# Fitting a nanobody to a Streptomyces LamG domain protein

A phenylalanine sits on a β-strand of the target, with a tyrosine farther along the same strand and a small serine-glycine-alanine loop nearby. This site belongs to a LamG domain-containing protein from Streptomyces, and the binder is a nanobody.

The target, possibly a single domain of the protein: MLKLTGTTGYAATTGPATDTSKSFTVSAWVNLTSLAANSTFVSQSDTAGNSSGFQPYYSSGAHAWAFNLHNDNTGTSFTGTYGGTPAIGQWAHLVGVYDASTNHITLYVNGRQVDTKAFGGTPWNATGPVQIGRRGALGSYAEYANSEMSDIHLYNTALPPPTPPRPVTTRPSPKSTEQ

The starting nanobody: QVQLVESGGGLVQAGGSLRLSCAASGNTFNLINAGWYRQTPGSQRELVATISFGLDGRAGNTNYVDSVKGRFTISGDNAKNTVYLQMSSLKPEDTAVYYCNLEYMGSDGYTGYYYWGQGTQVTVSS

The predicted pose of the binder on its target:
Amino acid sequence: MLKLTGTTGYAATTGPATDTSKSFTVSAWVNLTSLAANSTFVSQSDTAGNSSGFQPYYSSGAHAWAFNLHNDNTGTSFTGTYGGTPAIGQWAHLVGVYDASTNHITLYVNGRQVDTKAFGGTPWNATGPVQIGRRGALGSYAEYANSEMSDIHLYNTALPPPTPPRPVTTRPSPKSTEQ
Amino acid sequence: QVQLVESGGGLVQAGGSLRLSCAASGNTFNLINAGWYRQTPGSQRELVATISFGLDGRAGNTNYVDSVKGRFTISGDNAKNTVYLQMSSLKPEDTAVYYCNLEYMGSDGYTGYYYWGQGTQVTVSS
């Protein structure tokens, strides 16, 4: 379990984990500590750090769970999916899917589809490191997560709709990957 | 294109005050989040403050880094597409280039836009 306080905490890989111009899936369990600002849970930027590539996050502006795919590597526009009712102290399971065969991004919250949109950009590959708990933003970092997180997974395919989470527990259930 | 104009920087004595503003021109979309960041040479850009607006344009939650709490106040005027940072009790360690950023939601309700200003210098002398 990773605890991040919204100011400087993050983790990063040494390089990309997925080709964002092709189908991929990102999943995480998250437990917000604050609703005051955007919290980005996972992203994979272009190498210059202009964009977030993709990002499952909490949007304080939309007051919703969100999953974005950036429209290009300039970092100035994105296509978003939004839904659910985020709350402090409640574990939520987020799954973001880009399906290149349909050119759609889809957000699932706690095993249920809450939104789907046609991707408005041209598919492109973000080749920078995976960032956990922040995103690239026009050559800098932003949206440091104020949340606990666990069970972060990236898949190089558009997974089918997730199985609903097991009955409520005080801790999130681990999700196995077959990949 | 949306253009961001930051203003209000300058030289000030320790203990003094400045008010930064960041205005967007040419924008017809809903401002949903804004923030102020600062950067010194050789360092990464540091969050200073953020403010969210609901889709109805009402100012919502604010967030501050600990080092500025009680001294800085972020606010916004959605009618003017302007975000402010009121800085008081300034210290030499507040010296930096200050950048605003603005996040918009397009009229379709799902295309977003994200812009940084070019920065304004704040220098606090002892």

Every structure and binding effect here is computed, and none comes from an experiment. Numbering runs sequentially along each chain and follows no antibody scheme. Replacements are always in the binder, and target residues are labelled as such. Each design is built on, and compared with, the best one so far, called the incumbent.

## CDR3 along the strand, CDR1 and CDR2 at the loop

Design 1, I32F/N33D/M105L, is predicted to be very harmful. In the incumbent, I32 rests against target G61, N33 hydrogen-bonds to target N38, S60 and the backbone of G61, and M105 lies on target Y82. The variant has no reliable placement. Aspartate lacks asparagine's side-chain donor, and phenylalanine may crowd the loop, though neither effect is isolated.

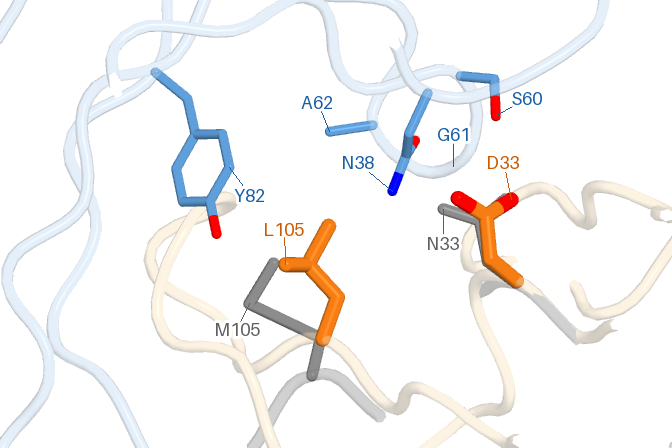
N33D and M105L overlaid on the earlier pose, with old side chains gray, new ones orange, and target N38, S60, G61 and Y82 blue. The close-ups each come from a single predicted structure, whose polar contacts are dashed; the text follows the consensus of the predictions, so the two can differ.

Design 2 tries E103N/T111P/Y114L, and the predicted harm is large. E103 had hydrogen-bonded to target N38, close to the like charge of target E143. Y114 had paired backbones with target T76 and leaned on target R135 and A137. No dependable pose remains. Any relief from repulsion may be outweighed by losing the ring or by proline distorting CDR3.

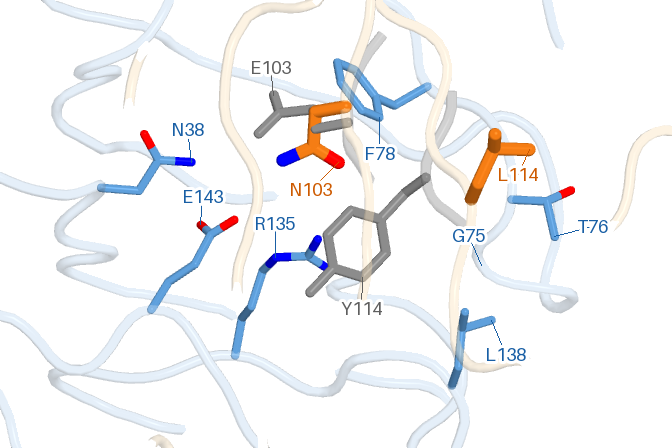
Y114L and E103N on the earlier pose, near target N38, T76, R135 and E143.

E103N/G109I/Y113A, design 3, is also expected to be strongly harmful. The incumbent's Y113 covers target S77, while G109 only grazes target Y82. With the new arrangement unresolved, plausible costs are the surface lost with alanine and the flexibility lost when a branched residue replaces glycine.

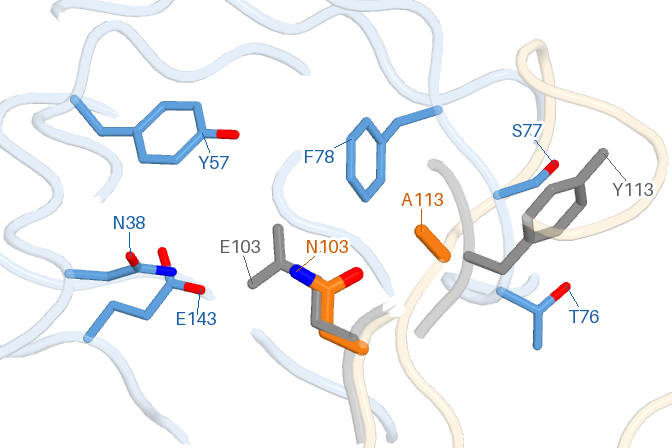
E103N and Y113A superimposed on the earlier pose, beside target N38, S77 and E143.

For design 4, T50K/S52E/Y114N, the prediction is severely harmful. Beforehand, T50 skims target A36 and A37, S52 sits against target S60, and the Y114 ring meets target R135 and A137. Afterwards the model cannot settle on a binding mode. Long charged side chains may fit poorly in CDR2, and asparagine offers less packing surface than tyrosine.

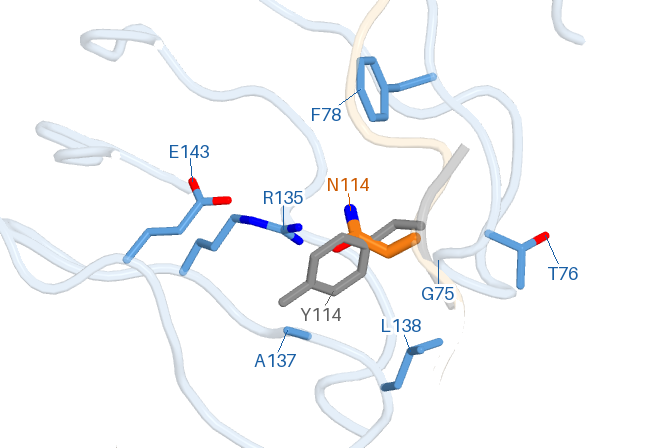
Y114N laid onto the earlier pose, among target T76, R135 and A137.

Design 5 combines E103D/T111G/Y113K and is predicted to be highly harmful. Its contacts cannot be assigned with confidence. Aspartate keeps the negative charge near target E143 but may fall short of target N38, and lysine replaces the flat ring on target S77. T111 has only marginal contacts, although glycine there could loosen the loop.

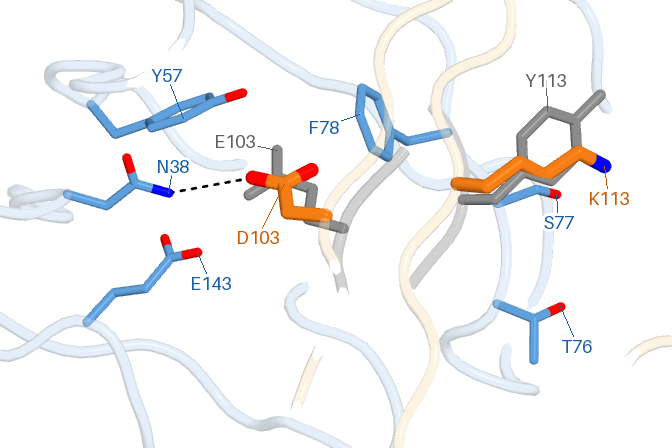
E103D and Y113K with target N38, S77, F78 and E143.

With E103D/M105S/Y110T, design 6 comes out as very harmful in the prediction. All three side chains get shorter: those that reached target N38, target Y82, and target T79 and K117, respectively. Y110 also had a backbone hydrogen bond to target G80. No convincing complex emerges, perhaps because so much contact is removed with nothing added.

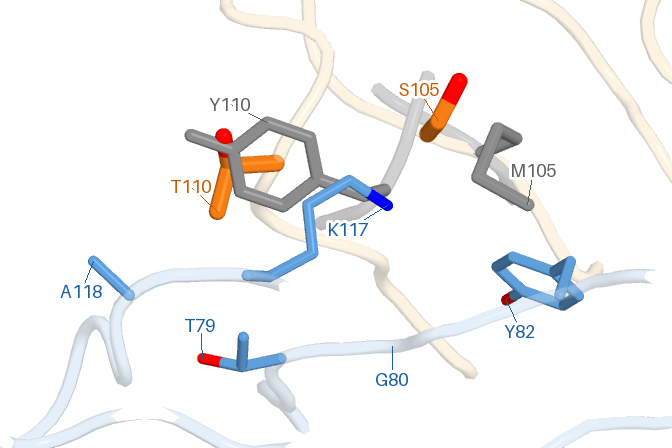
Y110T and M105S beside target T79, G80, Y82 and K117.

Design 7, T50L/G112A/Y113F, is computed to be strongly harmful. In the incumbent, G112 pairs backbones with target F78, Y113 lies on target S77, and T50 is at the fringe. Alanine and phenylalanine could in principle preserve those CDR3 interactions, yet the pose becomes uncertain. The contacts do not explain this result.

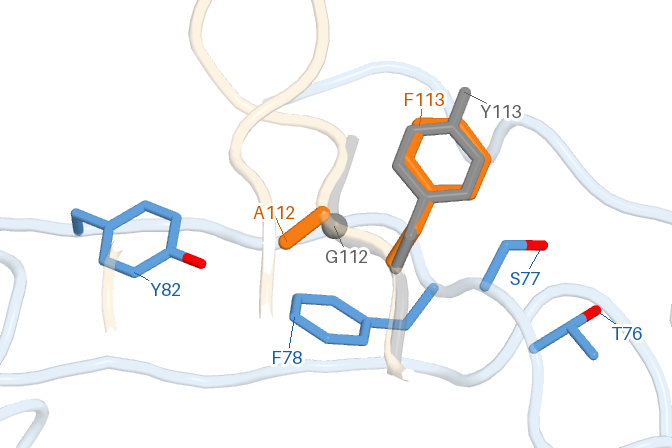
G112A and Y113F along target T76, S77, F78 and Y82.

Design 8 makes the replacements F53L/Y110H/G112R, a set predicted to be very harmful. F53 had barely reached target G61, while Y110 and G112 held the strand through backbone bonds to target G80 and F78. The variant cannot be placed reliably. Arginine's charge may be hard to accommodate beside the rings of target F78 and Y82.

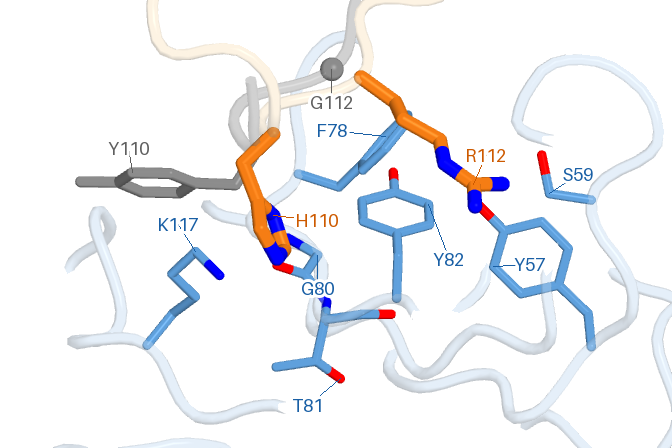
Y110H and G112R on the earlier pose, near target F78, G80, Y82 and K117.

Design 9, I32V/Y110N/G112M, is predicted to be helpful. M112 keeps the backbone bond to target F78 and adds side-chain packing against target F78 and Y82. A flexible, nonpolar chain suits aromatic surfaces, making this a plausible source of the gain, though it is not tested alone. V32 touches target A62 as well as G61. N110 gives up tyrosine's contacts with target T79, G80 and K117 and hydrogen-bonds to the backbone of target A118.

The pose also shifts. S52 gains contact with target G61 and H63, including a hydrogen bond to the histidine. N33 loses its bonds to target N38 and S60, and E103 loses its bond to target N38. All three replacements carry forward in the new incumbent.

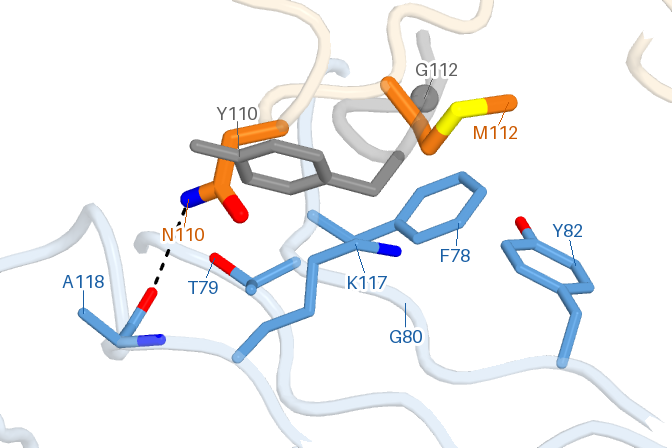
Y110N and G112M with target F78, G80, Y82 and A118.

## Around target G61 and the rings of target F78 and Y82

G54S/T111S/Y115W is design 10, and it is expected to be severely harmful. G54 had shared a backbone hydrogen bond with target G61, Y115 had rested on target T76, and T111 had only brushed the surface. No trustworthy pose is found. CDR2 may need a backbone shape that glycine adopts easily, or tryptophan may be too bulky.

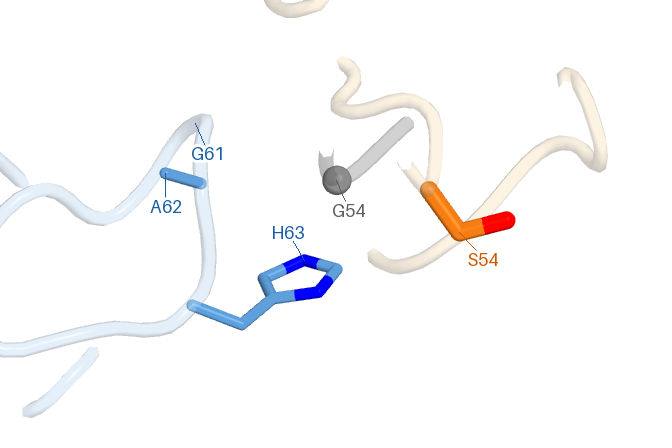
G54S overlaid on the earlier pose, next to target G61, A62 and H63.

In design 11, V32A/E103D/Y113A is predicted to be highly harmful. The alanines trim side chains that contact target G61, A62 and S77, and the binding mode becomes unclear. E103 now lies at the edge of target Y57, F78 and Y82, an aromatic neighbourhood where a shorter acid probably offers little.

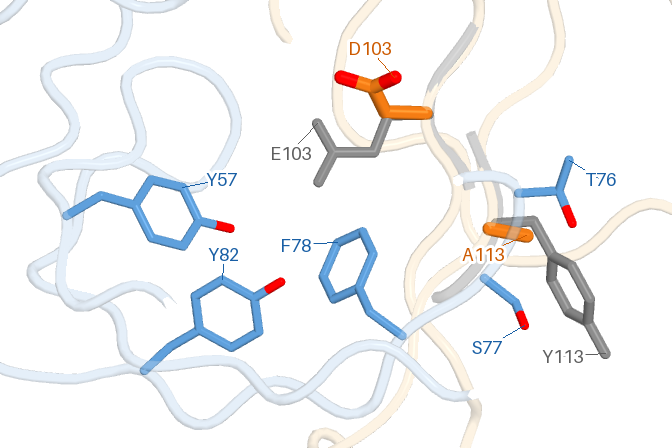
E103D and Y113A on the earlier pose, with target Y57, S77, F78 and Y82.

The model rates design 12, T50N/G54R/E103T, as very harmful. T50 and E103 make only glancing contacts in the incumbent, whereas G54 bonds to the backbone of target G61. The variant yields no firm contacts to compare, but the result again fits a need for glycine at binder position 54, without proving it.

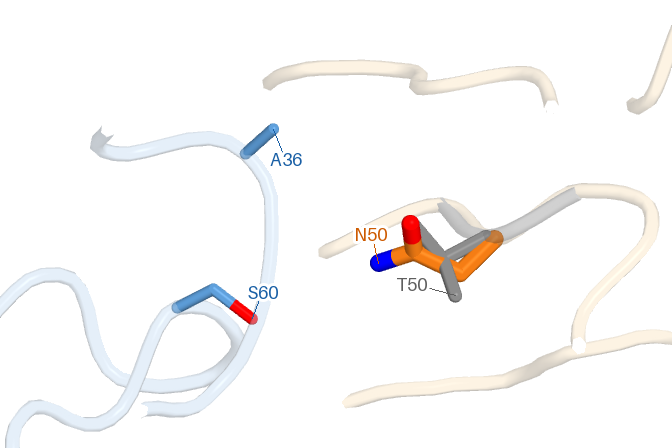
T50N laid onto the earlier pose, near target A36 and S60.

Design 13 brings V32I/G109V/Y113R and a strongly harmful prediction. V32 had fitted against target G61 and A62, G109 had grazed target K117, and Y113 had covered target S77. The new placement is uncertain. Isoleucine 32 was compatible with the starting pose, so I suspect the lost glycine or tyrosine more, although the shifted pose could favor valine.

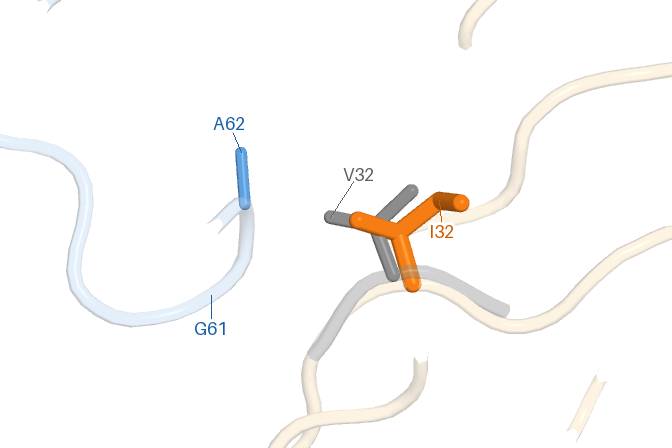
V32I superimposed on the earlier pose, beside target G61 and A62.

Design 14, S52L/G54M/M112F, is predicted to be very harmful. Leucine removes the hydroxyl from S52, a residue that hydrogen-bonds to target H63 and the backbone of target S60. Methionine replaces the glycine paired with target G61. No clear pose survives, and a rigid phenylalanine may also fit target F78 and Y82 less easily than M112 does.

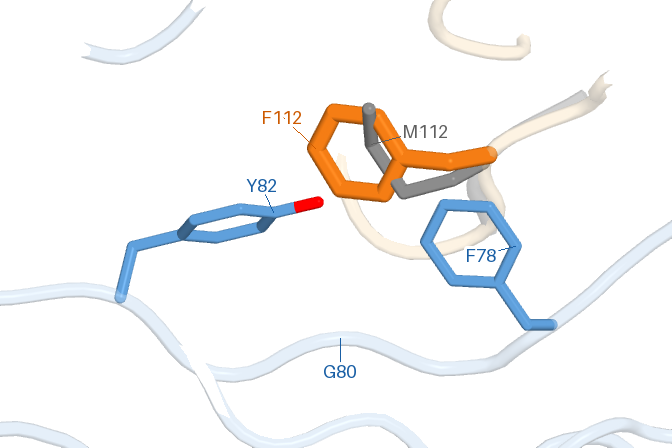
M112F with target F78, G80 and Y82.

For L55K/M112E/Y114S, design 15, the computed effect is severely harmful. L55 had nestled against target A62 and Y82, M112 against target F78 and Y82, and Y114 had paired backbones with target T76. The variant's interface is unresolved. Putting charges where nonpolar side chains flank target Y82 probably makes that patch costly to bury.

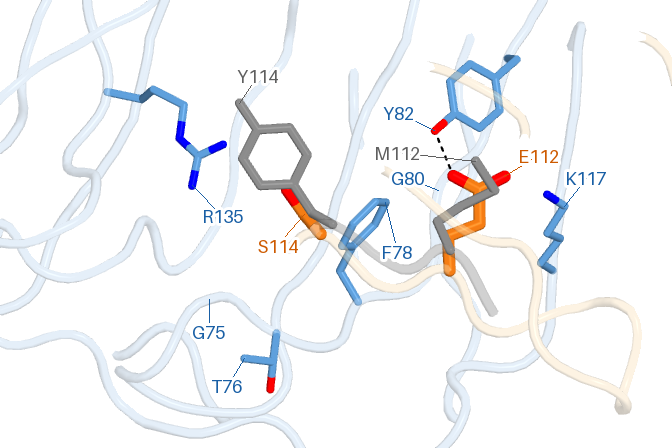
M112E and Y114S near target T76, F78, Y82 and R135.

## Target S60, H63 and the T76 end of the strand

Design 16, N33Q/F53Y/Y115Q, is expected to be helpful. Q33 keeps the contact with target G61 and restores a hydrogen bond to target S60, plausibly because glutamine reaches one carbon farther than asparagine. Y53, like F53, only skims target G61 and H63. Q115 gives up the packing on target T76 and finds no steady partner.

Elsewhere, Y114 comes to rest on target F78, and S52 loses its hydrogen bond to target H63. The benefit cannot be assigned to a single replacement, and all three join the incumbent.

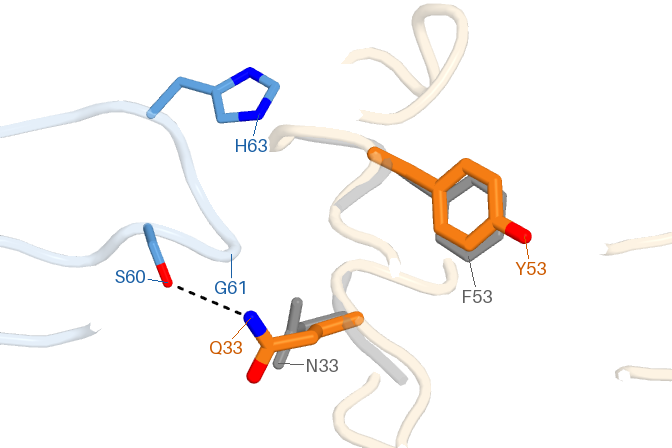
N33Q and F53Y beside target S60, G61 and H63.

S52N/E103L/Y114H makes design 17, and its predicted effect is helpful. L103 settles against target F78, which glutamate hardly reached, and a nonpolar side chain should be easier than an acid to bury there. H114 keeps the backbone bond to target T76 but loses tyrosine's contact with target F78.

N52 lies against target S60, G61 and H63. Serine's bond to the backbone of target S60 is gone, and the N52 backbone now bonds to target H63. Leucine is an attractive explanation for the gain, but the three replacements arrive together and are kept together.

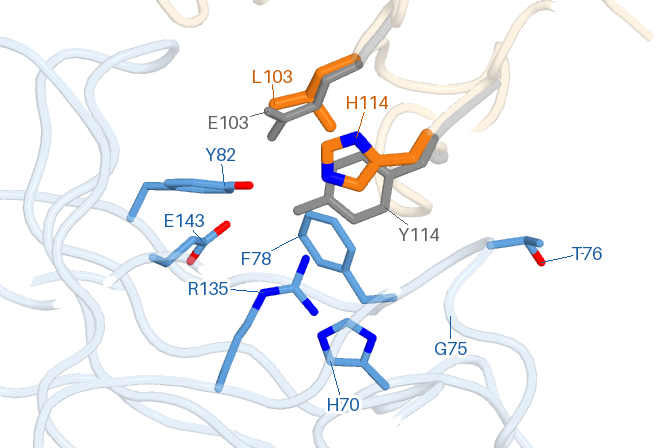
Y114H and E103L among target T76, F78, Y82 and E143.

## The whole interface

Design 17 is the best overall, and its predicted binding is far better than that of the start. It carries I32V/N33Q/S52N/F53Y/E103L/Y110N/G112M/Y114H/Y115Q, and its interface is modelled with confidence.

Its sequence: QVQLVESGGGLVQAGGSLRLSCAASGNTFNLVQAGWYRQTPGSQRELVATINYGLDGRAGNTNYVDSVKGRFTISGDNAKNTVYLQMSSLKPEDTAVYYCNLLYMGSDGNTMYHQWGQGTQVTVSS

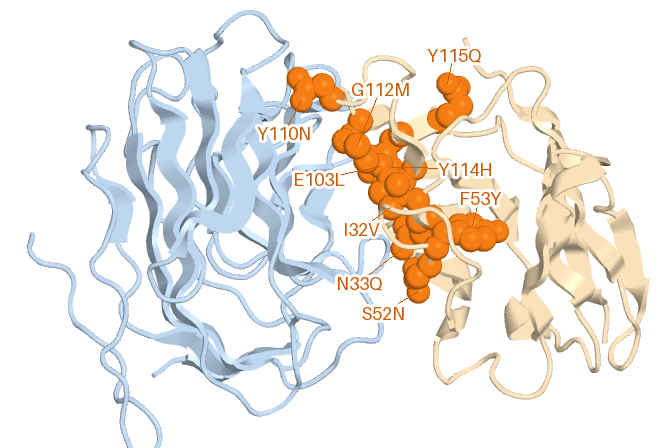
The whole final complex, with the target pale blue, the binder pale orange and side chains that differ from the start as orange spheres.

The predictions favor a CDR3 that pairs with the target's backbone and covers its aromatic residues with nonpolar side chains. Binder positions 112 and 114 make the backbone bonds to target F78 and T76. L103 and M112 cover target F78, M112 and L55 cover target Y82, and Y113 lies on target S77. N110 adds a polar link to the backbone of target A118.

At the target loop, the favored residues are compact ones and neutral amides: valine at binder position 32, glutamine at 33 to reach target S60, asparagine at 52, and glycine at 54 for the backbone bond to target G61. The unchanged framework contributes too, with Q44 on target S140, R45 and W116 on target L138, and binder N61 and N63 bonding to target H63 and A36, respectively.

Because every design changes several residues, the warnings apply to combinations. The predictions disfavor sets that put charge at binder positions 55 or 112, put a short polar or acidic residue at 103, remove the ring at 114, or replace G54 or Y113. They favor keeping the backbone pairing intact, with aliphatic side chains or methionine against the target's rings and uncharged hydrogen-bonding groups at its loop.